# Mutating an antibody Fv against a bacterial disulfide oxidoreductase

The target was a bacterial disulfide oxidoreductase, possibly a single domain of it: MNNSGPITADMTIAEVLQRYPEAEKTLDKYKLHCVGCEVASLETVAVGAATHGVEDLQELLKDLNAAINS

The starting binder was an antibody Fv: VH: EVQLVESGGGLVKPGGSLRLSCAASGFTFSKNWMNWVRQAPGKGLEWVGRIDIKARGYPTDYAAPVKGRFTISRDDSKNTLYLQMNSLKSEDTAVYYCTTPDPQYPFVLRFAYWGQGTLVTVSS VL: QSVLTQPPSVSGAPGQRVTISCTGSSSILNDYTTVYWYQQLPGTAPKLIIYGNDQRPSGVPDRFSASKSGPSASLAITGLQAEDEADYYCQSNDYSRGIKVVFGTGTKVTVL

The two are predicted to dock like this:
């Protein structure tokens, strides 16, 4: 398991899903995945977190990177 | 070609007010974040604030030194960004730039396009 | 408190390599953050030269490169040329209260 991850705060949701499809369930858990939502797909992980009330961005990024290393 | 042109700078006394404009062209203005960045003479860059798009209700965010005194707005029908500056202080003296991301990445905080800036001088 | 610290100046002769450091607290400079670099030629607006920690926009020469490790980021200019004489700023973002932009303190590069 990598202890650092390729998913960073400024990657867009669309880019994360394209490069790492296995992140989809984690994004769904945080309510950051909306099929057909053009504006939401262009948001970064950080912007999406702020918009959807995710309290701890560091925890989200840790969970996303853990999901792609399993 | 993306162009950003600031205007409205000038000399103003402490406690005064000034409104800056940024005319945008060459991209779909209404779909991009817009930001203000300032630079005091001989000093570094300082982010002032940002305004989001209509689809999210135009939320704003500001740097602490200007919060409560400055207001960012936009008129998407005129492709124009505004900065209303009230209760001006000498430390607000700076060149003010408007800046925006690459339109392909409209909400990414990488400032691909900048205007040439407009000077605001706050002096007695 | 959120500060990105850069050396005030660096210098080198034409053809040499110079490096510019950018350091900050783990809250704004860590494994999950993204660093950007800007060049500001005298009397001009800043120009984006690095995004995504190490990516160059089209038109930026490959003698500009960047890296990020731990609490530190670095810009390198190899084959130093007179036109590289400028101020350089790193940027990272602070997500603790909204989404705020933090620029580094700036570095003047002088070509000897």
């Amino acid at each position: 398991m990598n202890n650092s991850g390729p998913i960073t705060a400024d990657m867009t949701i669309a880019e994360v899903l394209q490069r790492y499809p296995e992140a989809e369930k984690t994004l769904d858990k945080y309510k950051l995945h909306c099929v057909g939502c053009e504006v939401a797909s262009l948001e970064t992980v950080a912007v999406g977190a702020a918009t959807h009330g995710v309290e701890d961005l560091q925890e989200l990024l840790k969970d996303l990177n853990a999901a792609i290393n399993s | 070609e993306v162009q950003l042109v600031e205007s409205g700078g000038g000399l103003v006394k402490p406690g005064g007010s000034l409104r800056l404009s940024c005319a945008a062209s060459g991209f779909t203005f209404s779909k991009n974040w817009m930001n203000w960045v300032r630079q005091a003479p001989g000093k570094g860059l300082e982010w002032v604030g940002r305004i989001d798009i209509k689809a999210r209700g135009y939320p704003t965010d500001y740097a602490a030194p200007v919060k409560g005194r400055f207001t960012i707005s936009r008129d998407d029908s005129k492709n124009t960004l505004y900065l209303q500056m009230n209760s001006l202080k000498s430390e607000d003296t700076a060149v003010y730039y408007c800046t925006t991301p690459d339109p392909q990445y409209p909400f990414v905080l990488r400032f691909a396009y900048w205007g040439q800036g407009t000077l605001v001088t706050v002096s007695s | 408190q959120s500060v990105l610290t850069q050396p005030p100046s660096v210098s080198g002769a034409p053809g040499q390599r110079v490096t510019i450091s950018c350091t900050g607290s783990s809250s704004i400079l860590n494994d999950y953050t993204t660093v950007y670099w800007y060049q500001q030629l005298p009397g001009t607006a800043p120009k984006l030269i690095i995004y995504g920690n190490d990516q160059r926009p089209s038109g930026v020469p490959d003698r500009f490169s960047a890296s990020k490790s731990g609490p530190s980021a670095s810009l390198a200019i190899t084959g130093l040329q007179a036109e590289d004489e400028a101020d350089y700023y790193c940027q990272s973002n602070d997500y603790s209260r909204g989404i705020k932009v933090v620029f580094g303190t700036g570095t003047k590069v002088t070509v000897l």

The site combined loop residues of the target (Thr8 to Asp10 and Leu42 to Thr44) with helical ones such as Ala46, Val47, Leu57 and Leu61. In the starting complex, the light chain gathered hydrogen bonds around Asp10. The heavy chain lay against Val39, Leu42, Thr44 and Val47 and formed a salt bridge with Glu43.

Binder residues carry the prefix H: or L: for the heavy or light chain, and unprefixed residues belong to the target. Numbering runs sequentially along each chain. Each trial was compared with the parent, the best design up to that point. All complexes were modeled, and the binding outcomes are predictions from those models rather than measurements.

## Trial 1: L:N30D

L:Asn30, in CDR-L1, only grazed the target's Gln58. The predicted outcome of L:N30D was a large loss of binding, and the starting design remained the parent.

The variant could not be placed on the target with confidence. Aspartate keeps the shape of asparagine but adds a negative charge, which may have been unwelcome beside L:Asp31 and facing an acidic target. The faint original contact does not explain so large an effect.

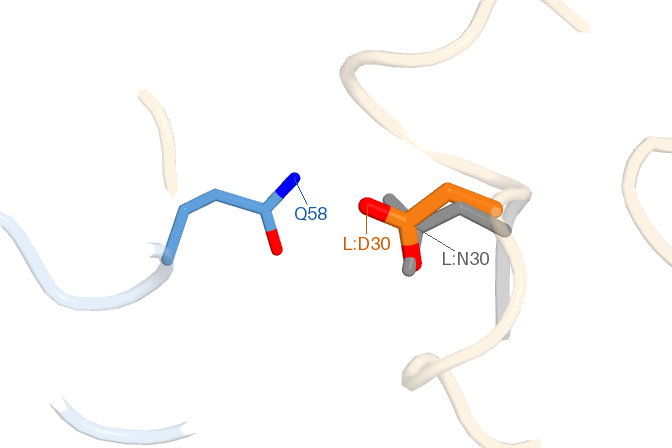
L:N30D is shown on the parent's pose near Gln58, with the old side chain gray, the new one orange and the target's residues blue. The close-ups each come from a single predicted structure, whose polar contacts are dashed; a bond that most other predictions lack is treated as absent in the text.

## Trial 2: H:A55F/R56N/V108L

In CDR-H2, H:Ala55 had no lasting contact, while H:Arg56 lay against Glu43 and formed a salt bridge with it. H:Val108, in CDR-H3, rested on Thr44. As far as predicted binding went, the combination was highly detrimental, and it was discarded.

No reliable pose emerged. Neutral asparagine cannot form a salt bridge, which makes H:R56N a plausible cause, but the two bulkier side chains could also have contributed.

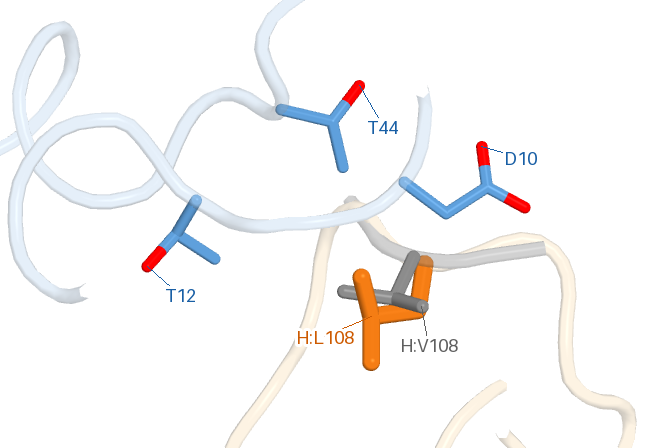
H:V108L is shown on the parent's pose with Asp10, Thr12 and Thr44.

## Trial 3: H:W33L/F107Y/L:N30D

H:Trp33, in CDR-H1, covered Val47, and H:Phe107, in CDR-H3, lay across Val39, Leu42 and Glu43. L:Asn30 brushed Gln58. The computed change in binding for these mutations was a steep decrease, so the parent stayed.

Again the position of the binder was uncertain. Since L:N30D had done comparable damage alone, the result said little about the heavy-chain mutations.

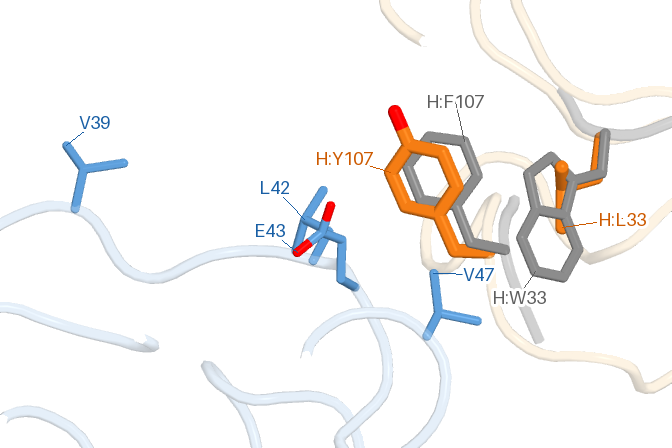
H:F107Y and H:W33L are shown with Val39, Leu42, Glu43 and Val47.

## Trial 4: L:L29I

L:Leu29, in CDR-L1, made no consistent contact with the target. Computationally, the binder carrying L:L29I bound favorably compared with the parent, and it became the new parent.

L:Ile29 did not engage the target either, so contacts do not explain the gain. Isoleucine branches closer to the backbone than leucine and may have helped set the shape of the loop.

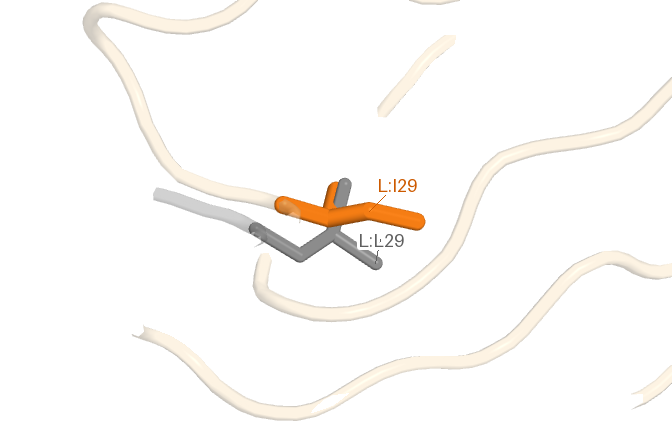
L:L29I is shown with no target residue near enough to be drawn.

## Trial 5: L:Y95V

L:Tyr95, in CDR-L3, nestled against Ala9, Ala46 and Leu57 and hydrogen-bonded to Asp10. When L:Y95V was introduced, the predicted verdict was severe impairment, and the tyrosine was kept.

Modeling gave no trustworthy complex. Valine is hydrophobic but short, and it lacks a hydroxyl. It probably could not span the loop and helix residues that the aromatic ring had reached together.

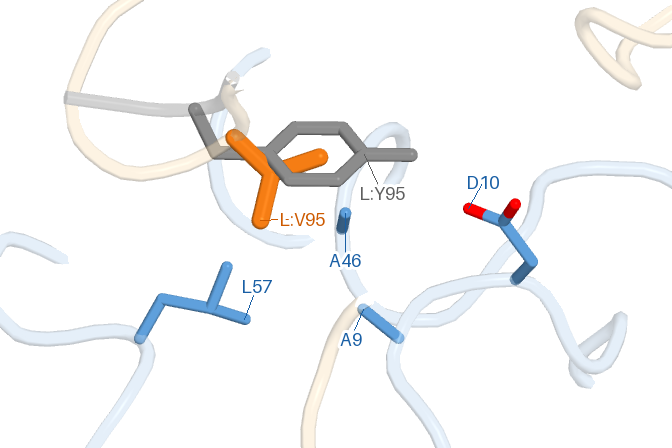
L:Y95V is shown on the parent's pose with Ala9, Asp10, Ala46 and Leu57.

## Trial 6: H:F107T/L:Y32F

H:Phe107 covered Val39, Leu42 and Glu43. L:Tyr32, in CDR-L1, leaned on Gln58 and Leu61 and shared a backbone-to-backbone hydrogen bond with Ala9. The modeled outcome of the pair was a loss of binding, and neither mutation was retained.

H:Thr107 hydrogen-bonded to the backbone of Leu42 but gave up the ring's packing, and neighboring H:Val108 lost touch with Thr44. L:Phe32 kept the Ala9 bond and lay against Leu61 and Lys62. The lost heavy-chain packing seems the likelier cause, although neither mutation was tested alone.

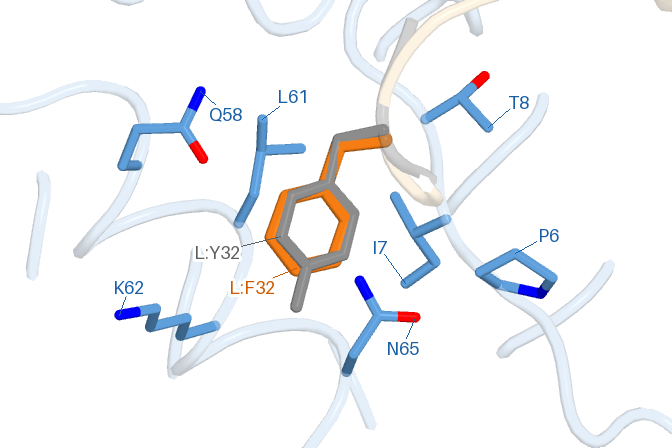
L:Y32F is shown with nearby target residues, including Gln58, Leu61, Lys62 and Asn65.

## Trial 7: H:I53L/V108L

H:Ile53, in CDR-H2, sat against Val39, and H:Val108 against Thr44. For binding to the target, these mutations were predicted to be strongly detrimental, and the parent was unchanged.

H:Leu53 had no stable contact, and H:Leu108 scarcely reached Thr44. Both mutations preserved hydrophobicity while moving the branch point outward, which suggests that shape mattered at one or both positions.

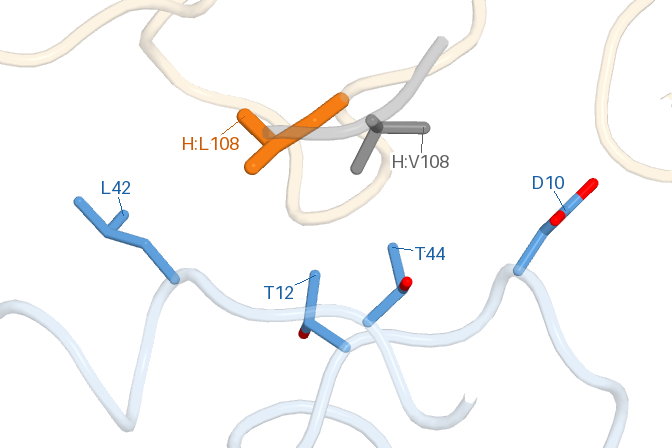
H:V108L is shown with Asp10, Thr12, Leu42 and Thr44.

## Trial 8: H:K31E/Q104L/V108T

H:Lys31, in CDR-H1, lightly touched Glu38, and H:Gln104, in CDR-H3, was just within reach of Leu42. H:Val108 rested on Thr44. Predicted binding decreased with this set, which was dropped.

H:Glu31 had no persistent contact, H:Leu104 still only skimmed Leu42, and H:Thr108 stayed against Thr44. Elsewhere, H:Arg110 gained a salt bridge with Glu15 and a hydrogen bond to the Asp10 backbone, and L:Tyr36 settled against Asp10. These added contacts do not account for a loss. Reversing a charge near Glu38 may have outweighed them.

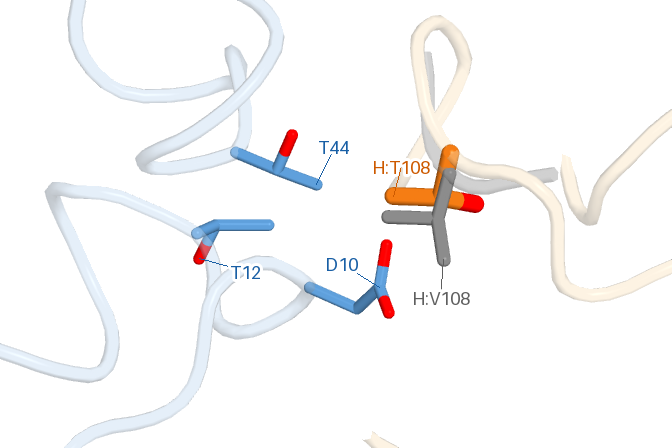
H:V108T is shown with Asp10, Thr12 and Thr44.

## Trial 9: H:W33L/F107Y

The heavy-chain mutations of trial 3 returned without L:N30D, replacing the rings that covered Val47 (H:Trp33) and Val39, Leu42 and Glu43 (H:Phe107). In the calculations, this binder bound unfavorably compared with the parent and was set aside.

H:Leu33 no longer held Val47, while H:Tyr107 kept Leu42 and Glu43 but lost Val39. Leucine was perhaps too short, and the added hydroxyl may have suited a hydrophobic patch poorly. Their separate effects remained unknown.

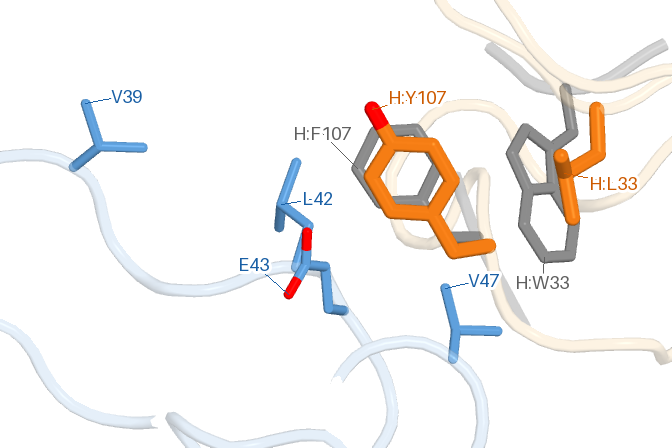
H:F107Y and H:W33L are shown with Val39, Leu42, Glu43 and Val47.

## Trial 10: H:R56N

H:Arg56 formed the salt bridge with Glu43, and here it was changed by itself. With H:R56N in place, the computed verdict was a major impairment of binding, so the arginine stayed.

The variant had no dependable pose. Asparagine lacks both the charge and the reach of arginine, suggesting that the ion pair helped anchor the heavy chain. This mutation could have been enough to explain trial 2.

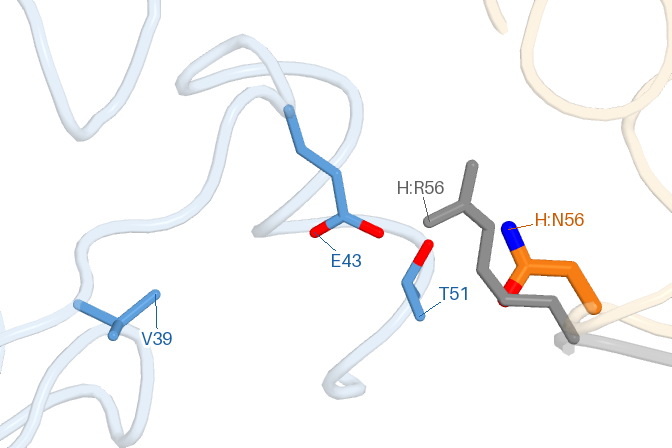
H:R56N is shown with Val39, Glu43 and Thr51.

## Trial 11: L:T34I

L:Thr34, in CDR-L1, lay against Asp10. The expected outcome of L:T34I was a large loss of binding, and the parent was retained.

No convincing complex was found. Isoleucine keeps the branching of threonine but replaces its hydroxyl with a larger hydrocarbon group. The polar surroundings of Thr8 and Asp10 probably favored a compact side chain able to hydrogen-bond.

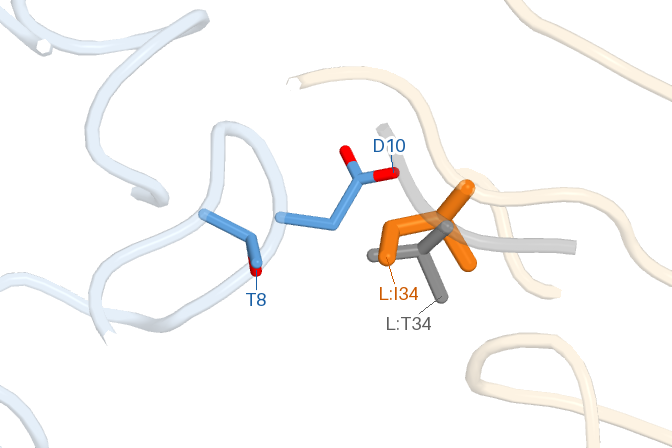
L:T34I is shown with Thr8 and Asp10.

## Trial 12: H:W33Y

H:Trp33 presented its ring to Val47. In terms of modeled binding, H:W33Y was essentially neutral, and the parent kept its tryptophan.

H:Tyr33 preserved the Val47 contact that leucine had lost in trial 9. An aromatic face seemed sufficient here, with no particular need for the indole.

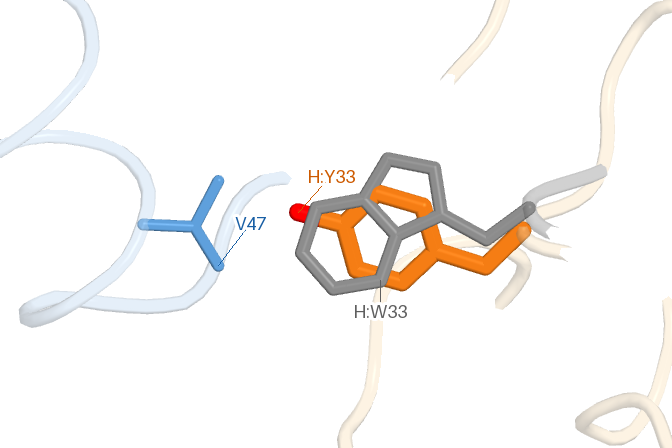
H:W33Y is shown with Val47.

## Trial 13: H:V108Q/L:Y36L

H:Val108 touched Thr44, and L:Tyr36, in CDR-L1, hydrogen-bonded to Asp10. The predicted change in binding was an increase, and both mutations passed into the new parent.

H:Gln108 hydrogen-bonded to the backbone of Asp10, whereas L:Leu36 made no lasting contact. L:Thr34 gained packing against Thr8 and a hydrogen bond to Asp10, while L:Asn93 and L:Tyr95 lost their bonds to Asp10. The long, polar glutamine plausibly helped by reaching a backbone partner that valine, leucine and threonine had not engaged, but its effect was not isolated.

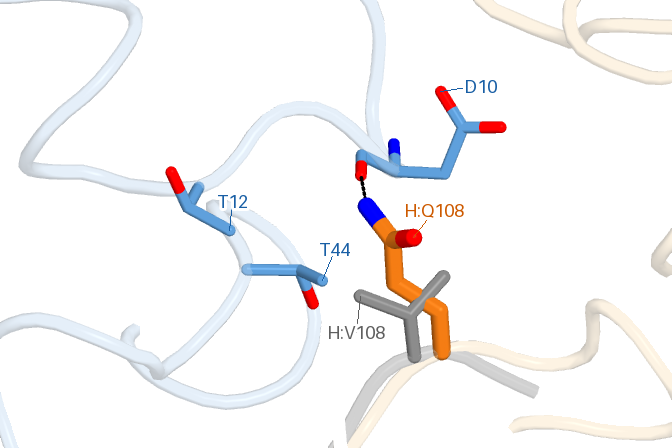
H:V108Q is shown with Asp10, Thr12 and Thr44.

## Trial 14: L:D31L/T34D/L36Y

All of these positions lay in CDR-L1. L:Asp31 grazed Pro6 and Thr8, L:Thr34 lay against Thr8 and Asp10 and hydrogen-bonded to the latter, and L:Leu36 had no regular partner. Computationally, the variant bound more favorably than the parent and replaced it.

L:Leu31 settled onto Pro6, a natural partner for a hydrophobic side chain, and the restored L:Tyr36 again hydrogen-bonded to Asp10. L:Asp34 touched and hydrogen-bonded to Thr8, although its negative charge sat close to that of Asp10. In the heavy chain, H:Arg56 gained packing against Val47, and H:Gln108 against Asp10 and Thr12. Together these gains apparently outweighed any repulsion, but no single mutation can be credited.

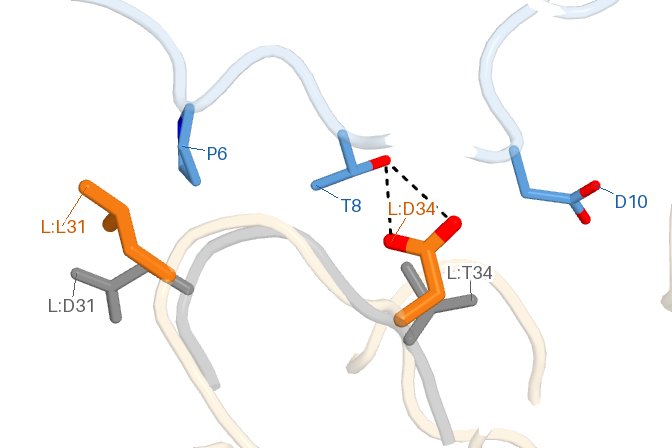
L:T34D and L:D31L are shown with Pro6, Thr8 and Asp10.

## Trial 15: H:R56N/Q108V

H:Arg56 now paired with Glu43 and lay along Val47 and Thr51. H:Gln108 bonded to the Asp10 backbone and touched Asp10 and Thr12. When both were replaced, the modeled verdict was a sharp impairment, and the parent stood.

H:Asn56 hardly reached Glu43, H:Val108 returned to Thr44, and H:Leu109 lost its backbone hydrogen bond and packing with Asp10. New contacts from H:Phe107 to Glu43 and from L:Asp34 and L:Asn93 to Asp10 evidently did not compensate. Because H:R56N had been very damaging alone, the cost of losing glutamine could not be judged.

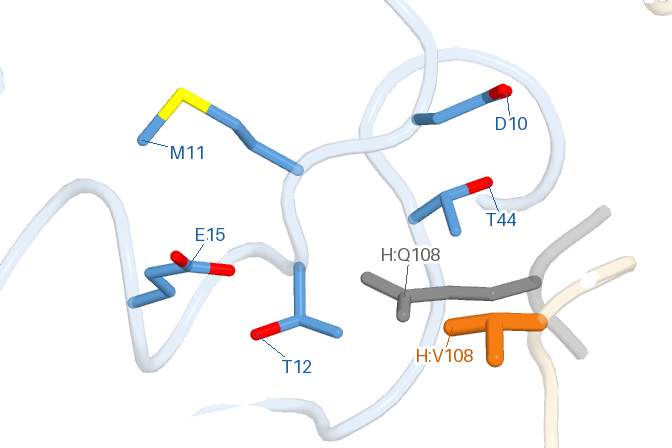
H:Q108V is shown with Asp10, Met11, Thr12, Glu15 and Thr44.

## Trial 16: H:Q108R/L:D34K

H:Gln108 contacted Asp10 and Thr12, and L:Asp34 hydrogen-bonded to Thr8 while sitting near the like-charged Asp10. The predicted outcome of H:Q108R/L:D34K was a large loss of binding, and the mutations were rejected.

No pose could be assigned with confidence. Positive charges might seem to complement Asp10, but arginine and lysine are longer than the residues they replaced. Either or both may have crowded the loop or disrupted its hydrogen bonds.

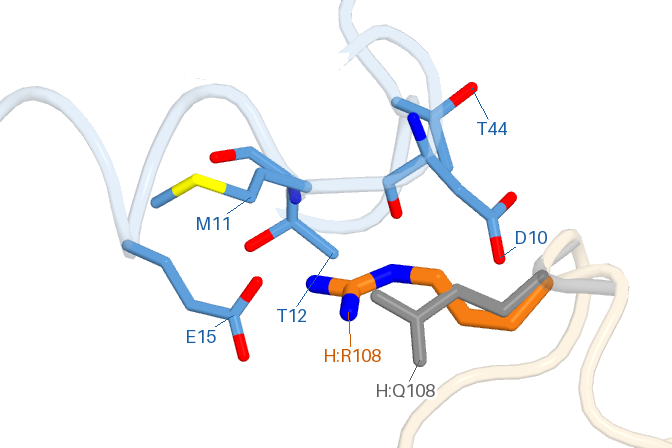
H:Q108R is shown on the parent's pose with Asp10, Met11, Thr12, Glu15 and Thr44.

## The resulting design

The best design overall came from trial 14: VH: EVQLVESGGGLVKPGGSLRLSCAASGFTFSKNWMNWVRQAPGKGLEWVGRIDIKARGYPTDYAAPVKGRFTISRDDSKNTLYLQMNSLKSEDTAVYYCTTPDPQYPFQLRFAYWGQGTLVTVSS VL: QSVLTQPPSVSGAPGQRVTISCTGSSSIINLYTDVYWYQQLPGTAPKLIIYGNDQRPSGVPDRFSASKSGPSASLAITGLQAEDEADYYCQSNDYSRGIKVVFGTGTKVTVL

It carried H:V108Q and L:L29I/D31L/T34D, with L:Tyr36 changed and then restored. It was predicted to bind far better than the starting design, and its interface was modeled with confidence.

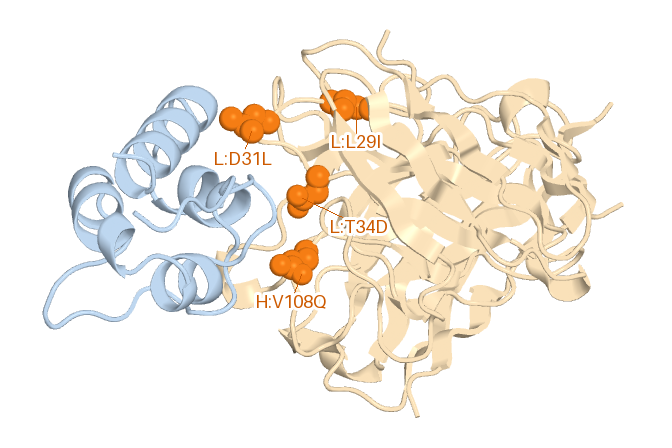
The final complex is shown with the target pale blue, the binder pale orange and the side chains that differ from the start as orange spheres.

## What this target wants from a binder

The predictions favored a close polar fit around the target's Thr8 to Thr12 loop. In the best design, H:Gln108, the backbone of H:Leu109 and L:Tyr36 hydrogen-bonded to Asp10, a compact L:Asp34 bonded to Thr8, and the backbone of L:Tyr32 paired with Ala9. Long, positive side chains met the flanking glutamates, with H:Arg56 at Glu43 and H:Arg110 at Glu15. Of these, only H:Arg56 was tested, and its replacement was very costly in the models.

Around this polar center, the models favored hydrophobic cover. L:Tyr95 spanned Ala9, Ala46 and Leu57, tryptophan or tyrosine at H:33 covered Val47, and H:Phe107 lay on Leu42. L:Leu31 against Pro6 and the non-contacting L:Ile29 also belonged to the preferred design.

The predictions argued against asparagine at H:56, valine at L:95, aspartate at L:30 and isoleucine at L:34. With less certainty, since these came in combinations, they also disfavored losing the rings at H:33 and H:107, placing leucine at H:53 and H:108, and crowding Asp10 with long cationic side chains.